The target is an OsmC family protein from Agrilactobacillus.

Target sequence: MEKHLTVNLNDAGMVMTNKGQTVHIGHGSGEVSPVKLLQTAAAACTLGTYRIILENSKIPYSDLSIESTMIQADTAPNQVKALKMVLTVRGAKATDEKLALILKMTHRSCTVVQSIQGTIDVDTQLVIAQA

Starting binder: SDSSEEIEAMFEMMMAELSEVLSPEERAKYREGFKKDPKKAFKKLERPFAKYIQNKQDQEDEEDDQ

The two are predicted to dock like this:
Amino acid sequence: MEKHLTVNLNDAGMVMTNKGQTVHIGHGSGEVSPVKLLQTAAAACTLGTYRIILENSKIPYSDLSIESTMIQADTAPNQVKALKMVLTVRGAKATDEKLALILKMTHRSCTVVQSIQGTIDVDTQLVIAQA
Amino acid sequence: SDSSEEIEAMFEMMMAELSEVLSPEERAKYREGFKKDPKKAFKKLERPFAKYIQNKQDQEDEEDDQ
């Protein structure tokens, strides 16, 4: 299945527009760099997939968040070597074992992570916290 | 590196998630496969499960656009 996207570069800068929303791309104020978009894509895919599985499993929770650390090669073009992420679930009404199992299911079904795994070492830890 | 207990627990959760999209014949096939070779059956189930999750995300994107 093909999915299409346009990124334009003009006097207003580099912009992706999708369904009336706008992403400003670059290294200046109010912009996100291409490598940060890659990092964000992996983090958001992981977080969103975890949320979907929690909610389909009828597990109440108060908060989800994810932190990401990106490790790049030391020599140009400084390609991304690893993404180390920490997913925090707060106030979840499930056992620690079930919440950890959901993270494993998340990793296996996350499109972005599965698309880059092997070229980029993607690792996600789980933190289980109270509300 | 997953334990046999973790594989079984994940298999059962995936089957439950897929309950409305798998036919009775498909469900029986996966369960028979699991009896014979749990790791292989689990790997076979991963793809339908990942497709189900992707379809859920695509539906949310479509709803947000409307």

Every structure and change in binding described here is a computer prediction, not a measurement.

Q: In the binder, Met10 (first helix) rests against target Leu101, Lys104 and Met105, while Gln57 (third helix) hydrogen-bonds to target Thr49 and touches Ile52. What does Met10Ile/Gln57Asn do?

A: Predicted binding is weaker, with no reliable placement of the binder. The shorter asparagine may not reach its partners, but the two effects cannot be separated. The starting design remains the baseline, the best so far, on which each round builds.

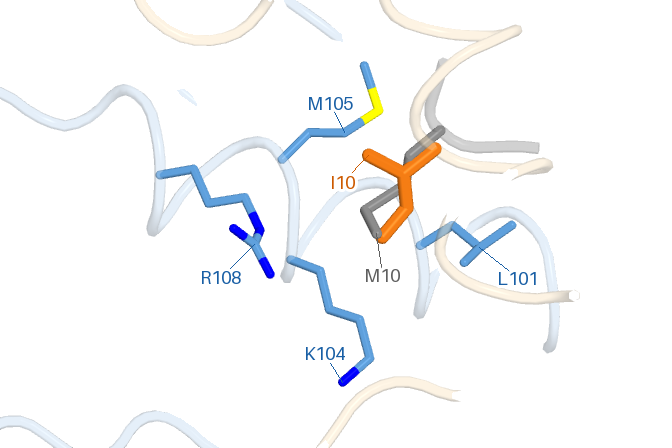
Met10Ile near target Leu101, Lys104 and Met105, with the old side chain gray, the new one orange and target residues blue. The close-ups each come from a single predicted structure, whose polar contacts are dashed; some don't hold up in repeat predictions, and the text doesn't count them.

Q: Binder Met13, in the first helix, lies against target Lys98, Leu101, Ile102 and Met105. How does Met13Leu fare alongside Gln57Leu, which removes the Thr49 hydrogen bond?

A: Predicted binding is essentially unchanged, so the baseline stays. Leu13 keeps target Leu101 and Met105, and Leu57 meets target Gly48 and Ile52. Nonpolar contact may make up for the lost bond.

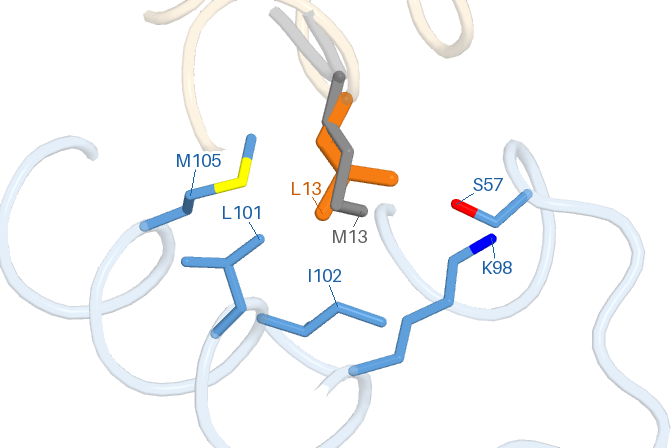
Met13Leu beside target Lys98, Leu101, Ile102 and Met105.

Q: Toward the binder's tail, Gln54 grazes target Thr111, and Asp58 and Asp65 form salt bridges with target Lys3 and Lys19, respectively. What follows from Gln54His/Asp58Glu/Asp65Gly?

A: The variant scores level with the baseline and is set aside. His54 makes only glancing contact, Glu58 preserves the bridge, and Gly65 lets go of the target, suggesting that the Lys19 bridge matters little.

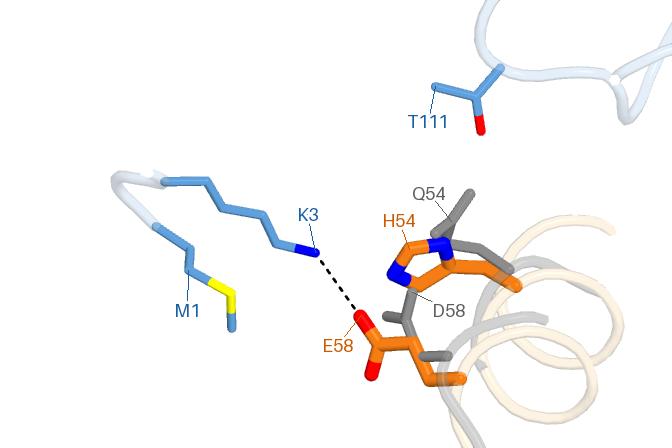
Gln54His and Asp58Glu near target Lys3 and Thr111.

Q: On the binder's third helix, Phe42 leans on target Arg108, and Ile53 on target Thr49 and Ser109. What about Phe42Tyr/Ile53Tyr?

A: The pair is predicted to diminish binding sharply and is dropped. No dependable complex emerges. Either new hydroxyl might be hard to accommodate in a close-packed spot.

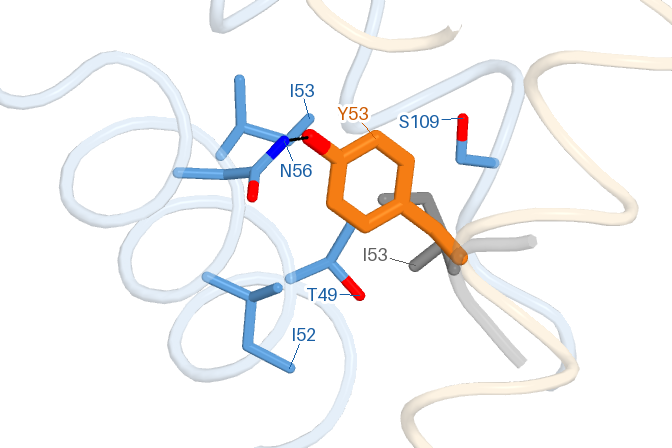
Ile53Tyr among target Thr49, Ile52, Ile53, Asn56 and Ser109.

Q: Also on that helix, binder Glu46 forms a salt bridge with target Arg108, and Phe49 sits against target Ile53, Met105 and Ser109. What happens with Glu46Trp/Phe49Leu?

A: This design is predicted to bind far worse, and its position on the target is uncertain. Losing a charge pair, shrinking a large nonpolar side chain, or both could be responsible. The baseline holds.

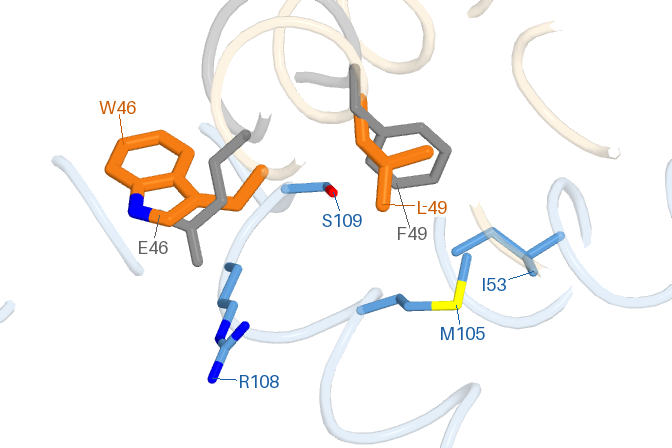
Glu46Trp and Phe49Leu by target Ile53, Met105, Arg108 and Ser109.

Q: Binder Met10 and Phe49 both touch target Met105, from different helices. How does Met10Phe/Phe49Asn compare?

A: It scores far below the baseline and is discarded, again without a trustworthy pose. Asparagine probably suits this greasy patch poorly, and a rigid ring at position 10 may crowd it.

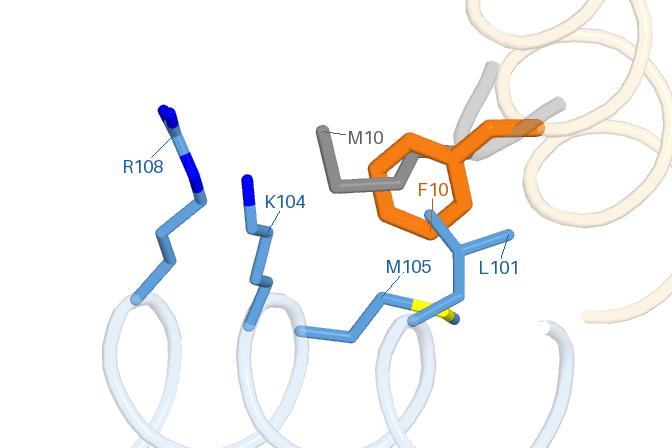
Met10Phe, overlaid on the earlier design's pose, near target Leu101, Lys104 and Met105.

Q: Binder Met13 touches the target's Leu101 patch, binder Ile53 touches Thr49 and Ser109, and Asp65 pairs with Lys19. What does Met13Phe/Ile53Phe/Asp65Glu bring?

A: Predicted binding hardly moves, and the baseline is retained. Phe13 contacts target Ile53, Leu101, Ile102 and Met105, Phe53 turns to target Ile52, Ile53 and Asn56, and Glu65 has no lasting partner. Both helical sites seem to have room for a nonpolar ring.

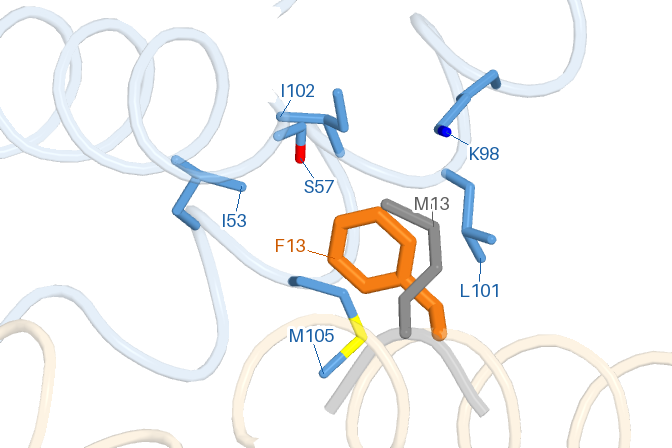
Met13Phe amid target Ile53, Leu101, Ile102 and Met105.

Q: Binder Glu6, in the first helix, pairs with target Lys104. Binder Lys56, a turn beyond Ile53, touches target Ile52 and hydrogen-bonds to Asn56. What comes of Glu6Thr/Ile53Glu/Lys56Glu?

A: The variant is predicted to bind more weakly and is not kept. Its placement is unclear, but it gives up a salt bridge and brings two acids toward a largely uncharged surface, both plausible costs.

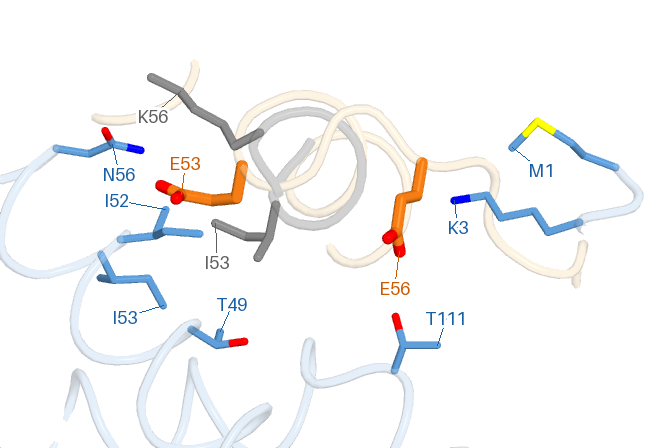
Ile53Glu and Lys56Glu, overlaid on the earlier design's pose, near target Thr49, Ile52 and Asn56.

Q: Along the binder's third helix, Glu46 and Glu60 bridge to target Arg108 and Arg51, respectively, and Tyr52 brushes target Asn56. What is the effect of Glu46Leu/Tyr52Phe/Glu60Gln?

A: Predicted binding is much weaker, leaving the baseline in place. No firm pose is found; removing both arginine partners at once is a likely cause.

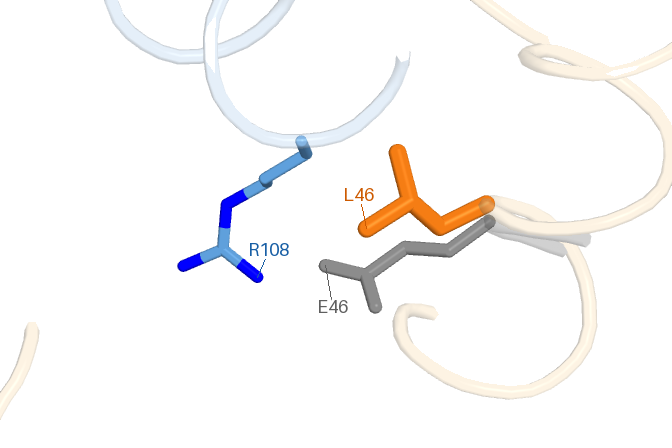
Glu46Leu, overlaid on the earlier design's pose, beside target Arg108.

Q: Binder Glu17, in the first helix, hydrogen-bonds to target Asn56 and Ser57, whereas Lys43, in the third, makes no consistent contact. How does Glu17Ile/Lys43Glu do?

A: It is predicted to boost binding greatly and becomes the baseline. Ile17 rests on target Asn56, binder Tyr52 gains a hydrogen bond to that residue, and Glu43 stays clear of the target. Isoleucine may avoid the cost of burying a charge, while Glu43 could complement the target's basic residues from a distance. Neither replacement is tested alone.

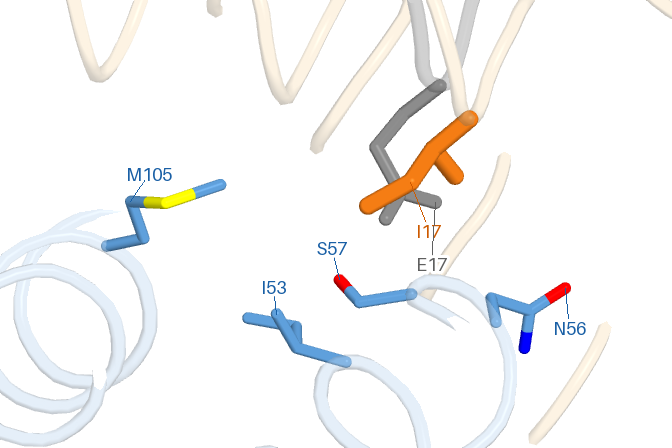
Glu17Ile near target Ile53, Asn56, Ser57 and Met105.

Q: Binder Ala9, in the first helix, only skims target Leu101, and Glu46 still pairs with Arg108. What does Ala9Met/Glu46Pro do?

A: The design is predicted to bind far more weakly, has no convincing pose and is abandoned. Proline removes the salt bridge and tends to break helices, making it the likelier culprit.

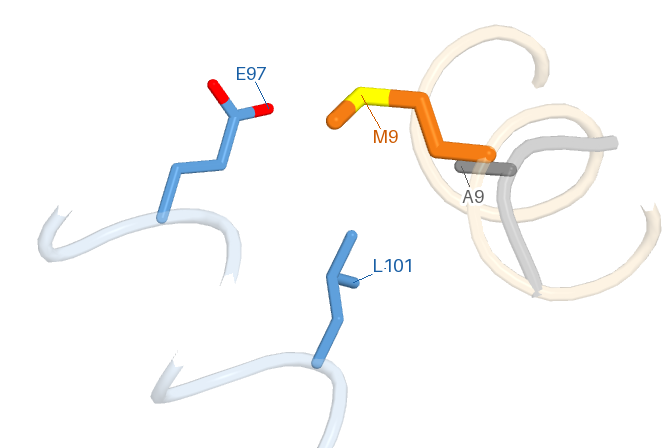
Ala9Met near target Glu97 and Leu101.

Q: Asp2, in the binder's opening loop, forms salt bridges with target Lys104 and Arg108. Ala50, in the third helix, lightly touches target Ser109. What about Asp2Leu/Ala50Lys?

A: This pair is predicted to bind more tightly, and both replacements join the baseline. Leu2 only grazes the old partners, but Lys50 lies along target Arg108 and Ser109 and hydrogen-bonds to the Arg108 backbone. That added grip may outweigh bridges from a probably mobile chain end.

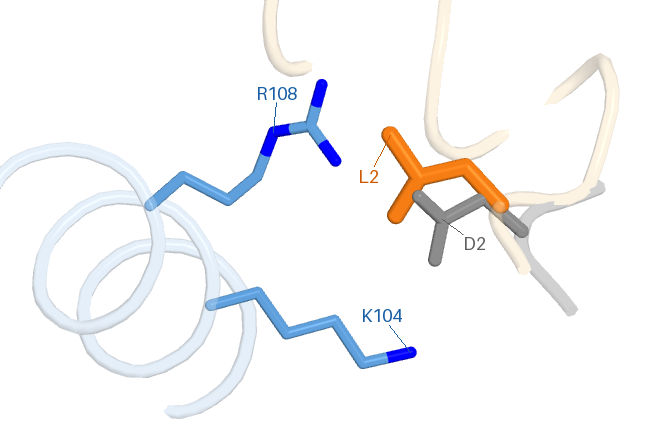
Asp2Leu beside target Lys104 and Arg108.

Q: Binder Leu2 has just those faint contacts, and Lys56 lies on target Ile52. How does Leu2Gln/Lys56Tyr fare?

A: It scores below the baseline and is rejected. Gln2 loses touch with the target, yet Tyr56 keeps Ile52 and adds a hydrogen bond to target Asn56. The contacts do not readily explain the decline.

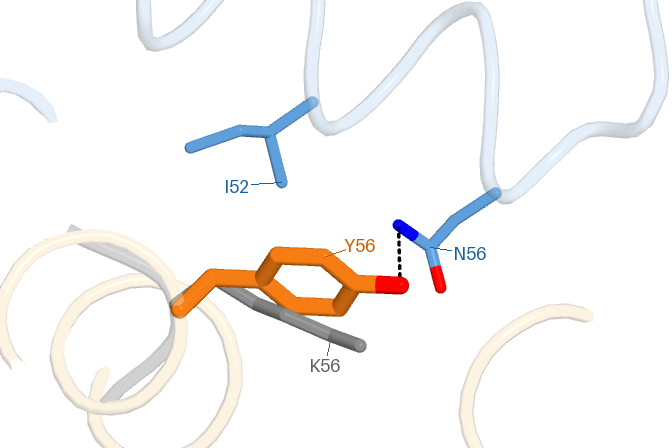
Lys56Tyr beside target Ile52 and Asn56.

Q: Binder Glu46, Lys56 and Asp65 engage target Arg108, Ile52 and Lys19, respectively. What follows from Glu46Ala/Lys56Asp/Asp65Ser?

A: The trio is predicted to diminish binding substantially, so the baseline stands. The binder shifts, Ala46 and Ser65 hold nothing, and Asp56 merely brushes target Lys3. Binder Lys50 also stops resting on Arg108. Since position 65 tolerated earlier changes, the other two replacements are the main suspects.

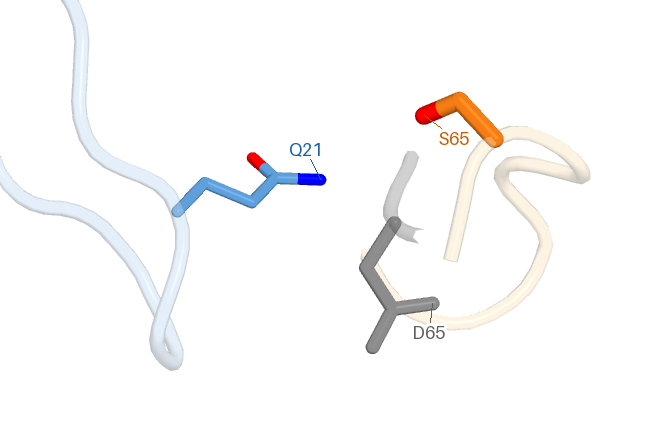
Asp65Ser near target Gln21, with the old binder overlaid on the new pose.

Q: Binder Glu46 holds target Arg108, and Tyr52 touches and hydrogen-bonds to target Asn56. What happens with Glu46Trp/Tyr52Ser?

A: Predicted binding is far weaker, and neither replacement is kept. Trp46 lies on target Met105 and Arg108, but binder Lys50 loses its packing there and Ser52 falls out of contact. Bulk apparently cannot stand in for the salt bridge, though losing the ring at position 52 may also hurt.

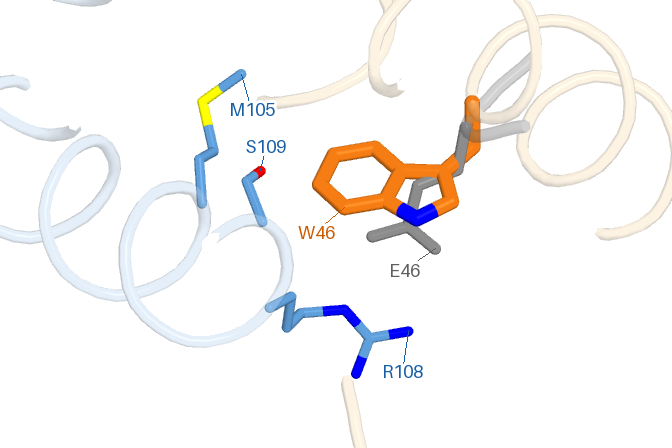
Glu46Trp near target Met105, Arg108 and Ser109.

Q: Binder Ile7, in the first helix, has no regular target partner, Met10 touches target Leu101 and Met105, and Tyr52 bonds to target Asn56. What does Ile7Thr/Met10Ile/Tyr52Phe give?

A: The variant is predicted to bind better and becomes the baseline. Thr7 stays off the interface, Ile10 keeps both partners, Phe52 touches Asn56 without the hydrogen bond, and binder Asp64 now meets target Lys19. These contacts offer no clear cause. Met10Ile and Tyr52Phe each appeared in a losing round, so their companions or the earlier baseline probably mattered there.

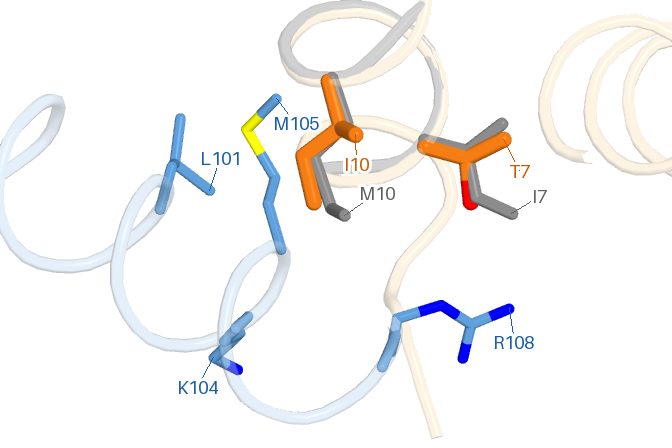
Ile7Thr and Met10Ile near target Leu101, Lys104 and Met105.

The best design overall carries Asp2Leu/Ile7Thr/Met10Ile/Glu17Ile/Lys43Glu/Ala50Lys/Tyr52Phe. It is predicted to bind far better than the start, through a confidently modelled interface.

Final binder: SLSSEETEAIFEMMMAILSEVLSPEERAKYREGFKKDPKKAFEKLERPFKKFIQNKQDQEDEEDDQ

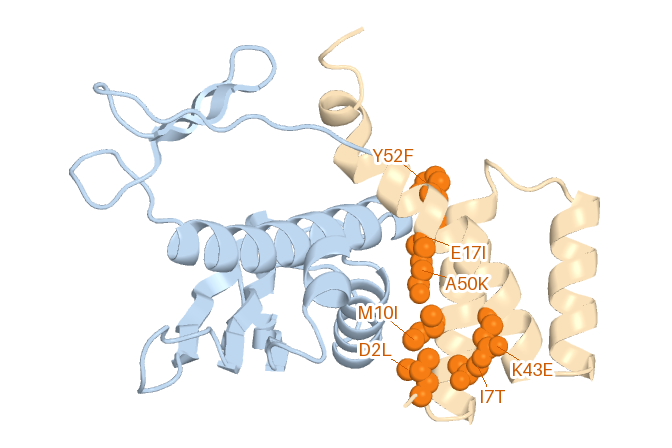
The final complex, with the target pale blue, the binder pale orange and side chains that differ from the start as orange spheres.

The predictions favor two binder helices presenting nonpolar side chains to the target's helical face. Binder Ile10, Met13, Phe49 and Ile53 cover target Ile53, Leu101, Ile102 and Met105, while Ile17 and Phe52 flank target Asn56. Around this core, they favor acids at binder positions 6 and 46 for target Lys104 and Arg108, and Lys50 reaching the Arg108 backbone. Binder Gln54, Gln57 and Asp58 add polar links to target Thr111, Thr49 and Lys3, respectively.

Because replacements always come in groups, the cautions are inferences. The firmest is to keep binder Glu46, since every variant lacking it scores far lower. The predictions also discourage shrinking Phe49, replacing Lys56, or putting polar groups at binder position 53. Position 13 accepts other nonpolar side chains, and the salt bridges from positions 2 and 65 appear dispensable.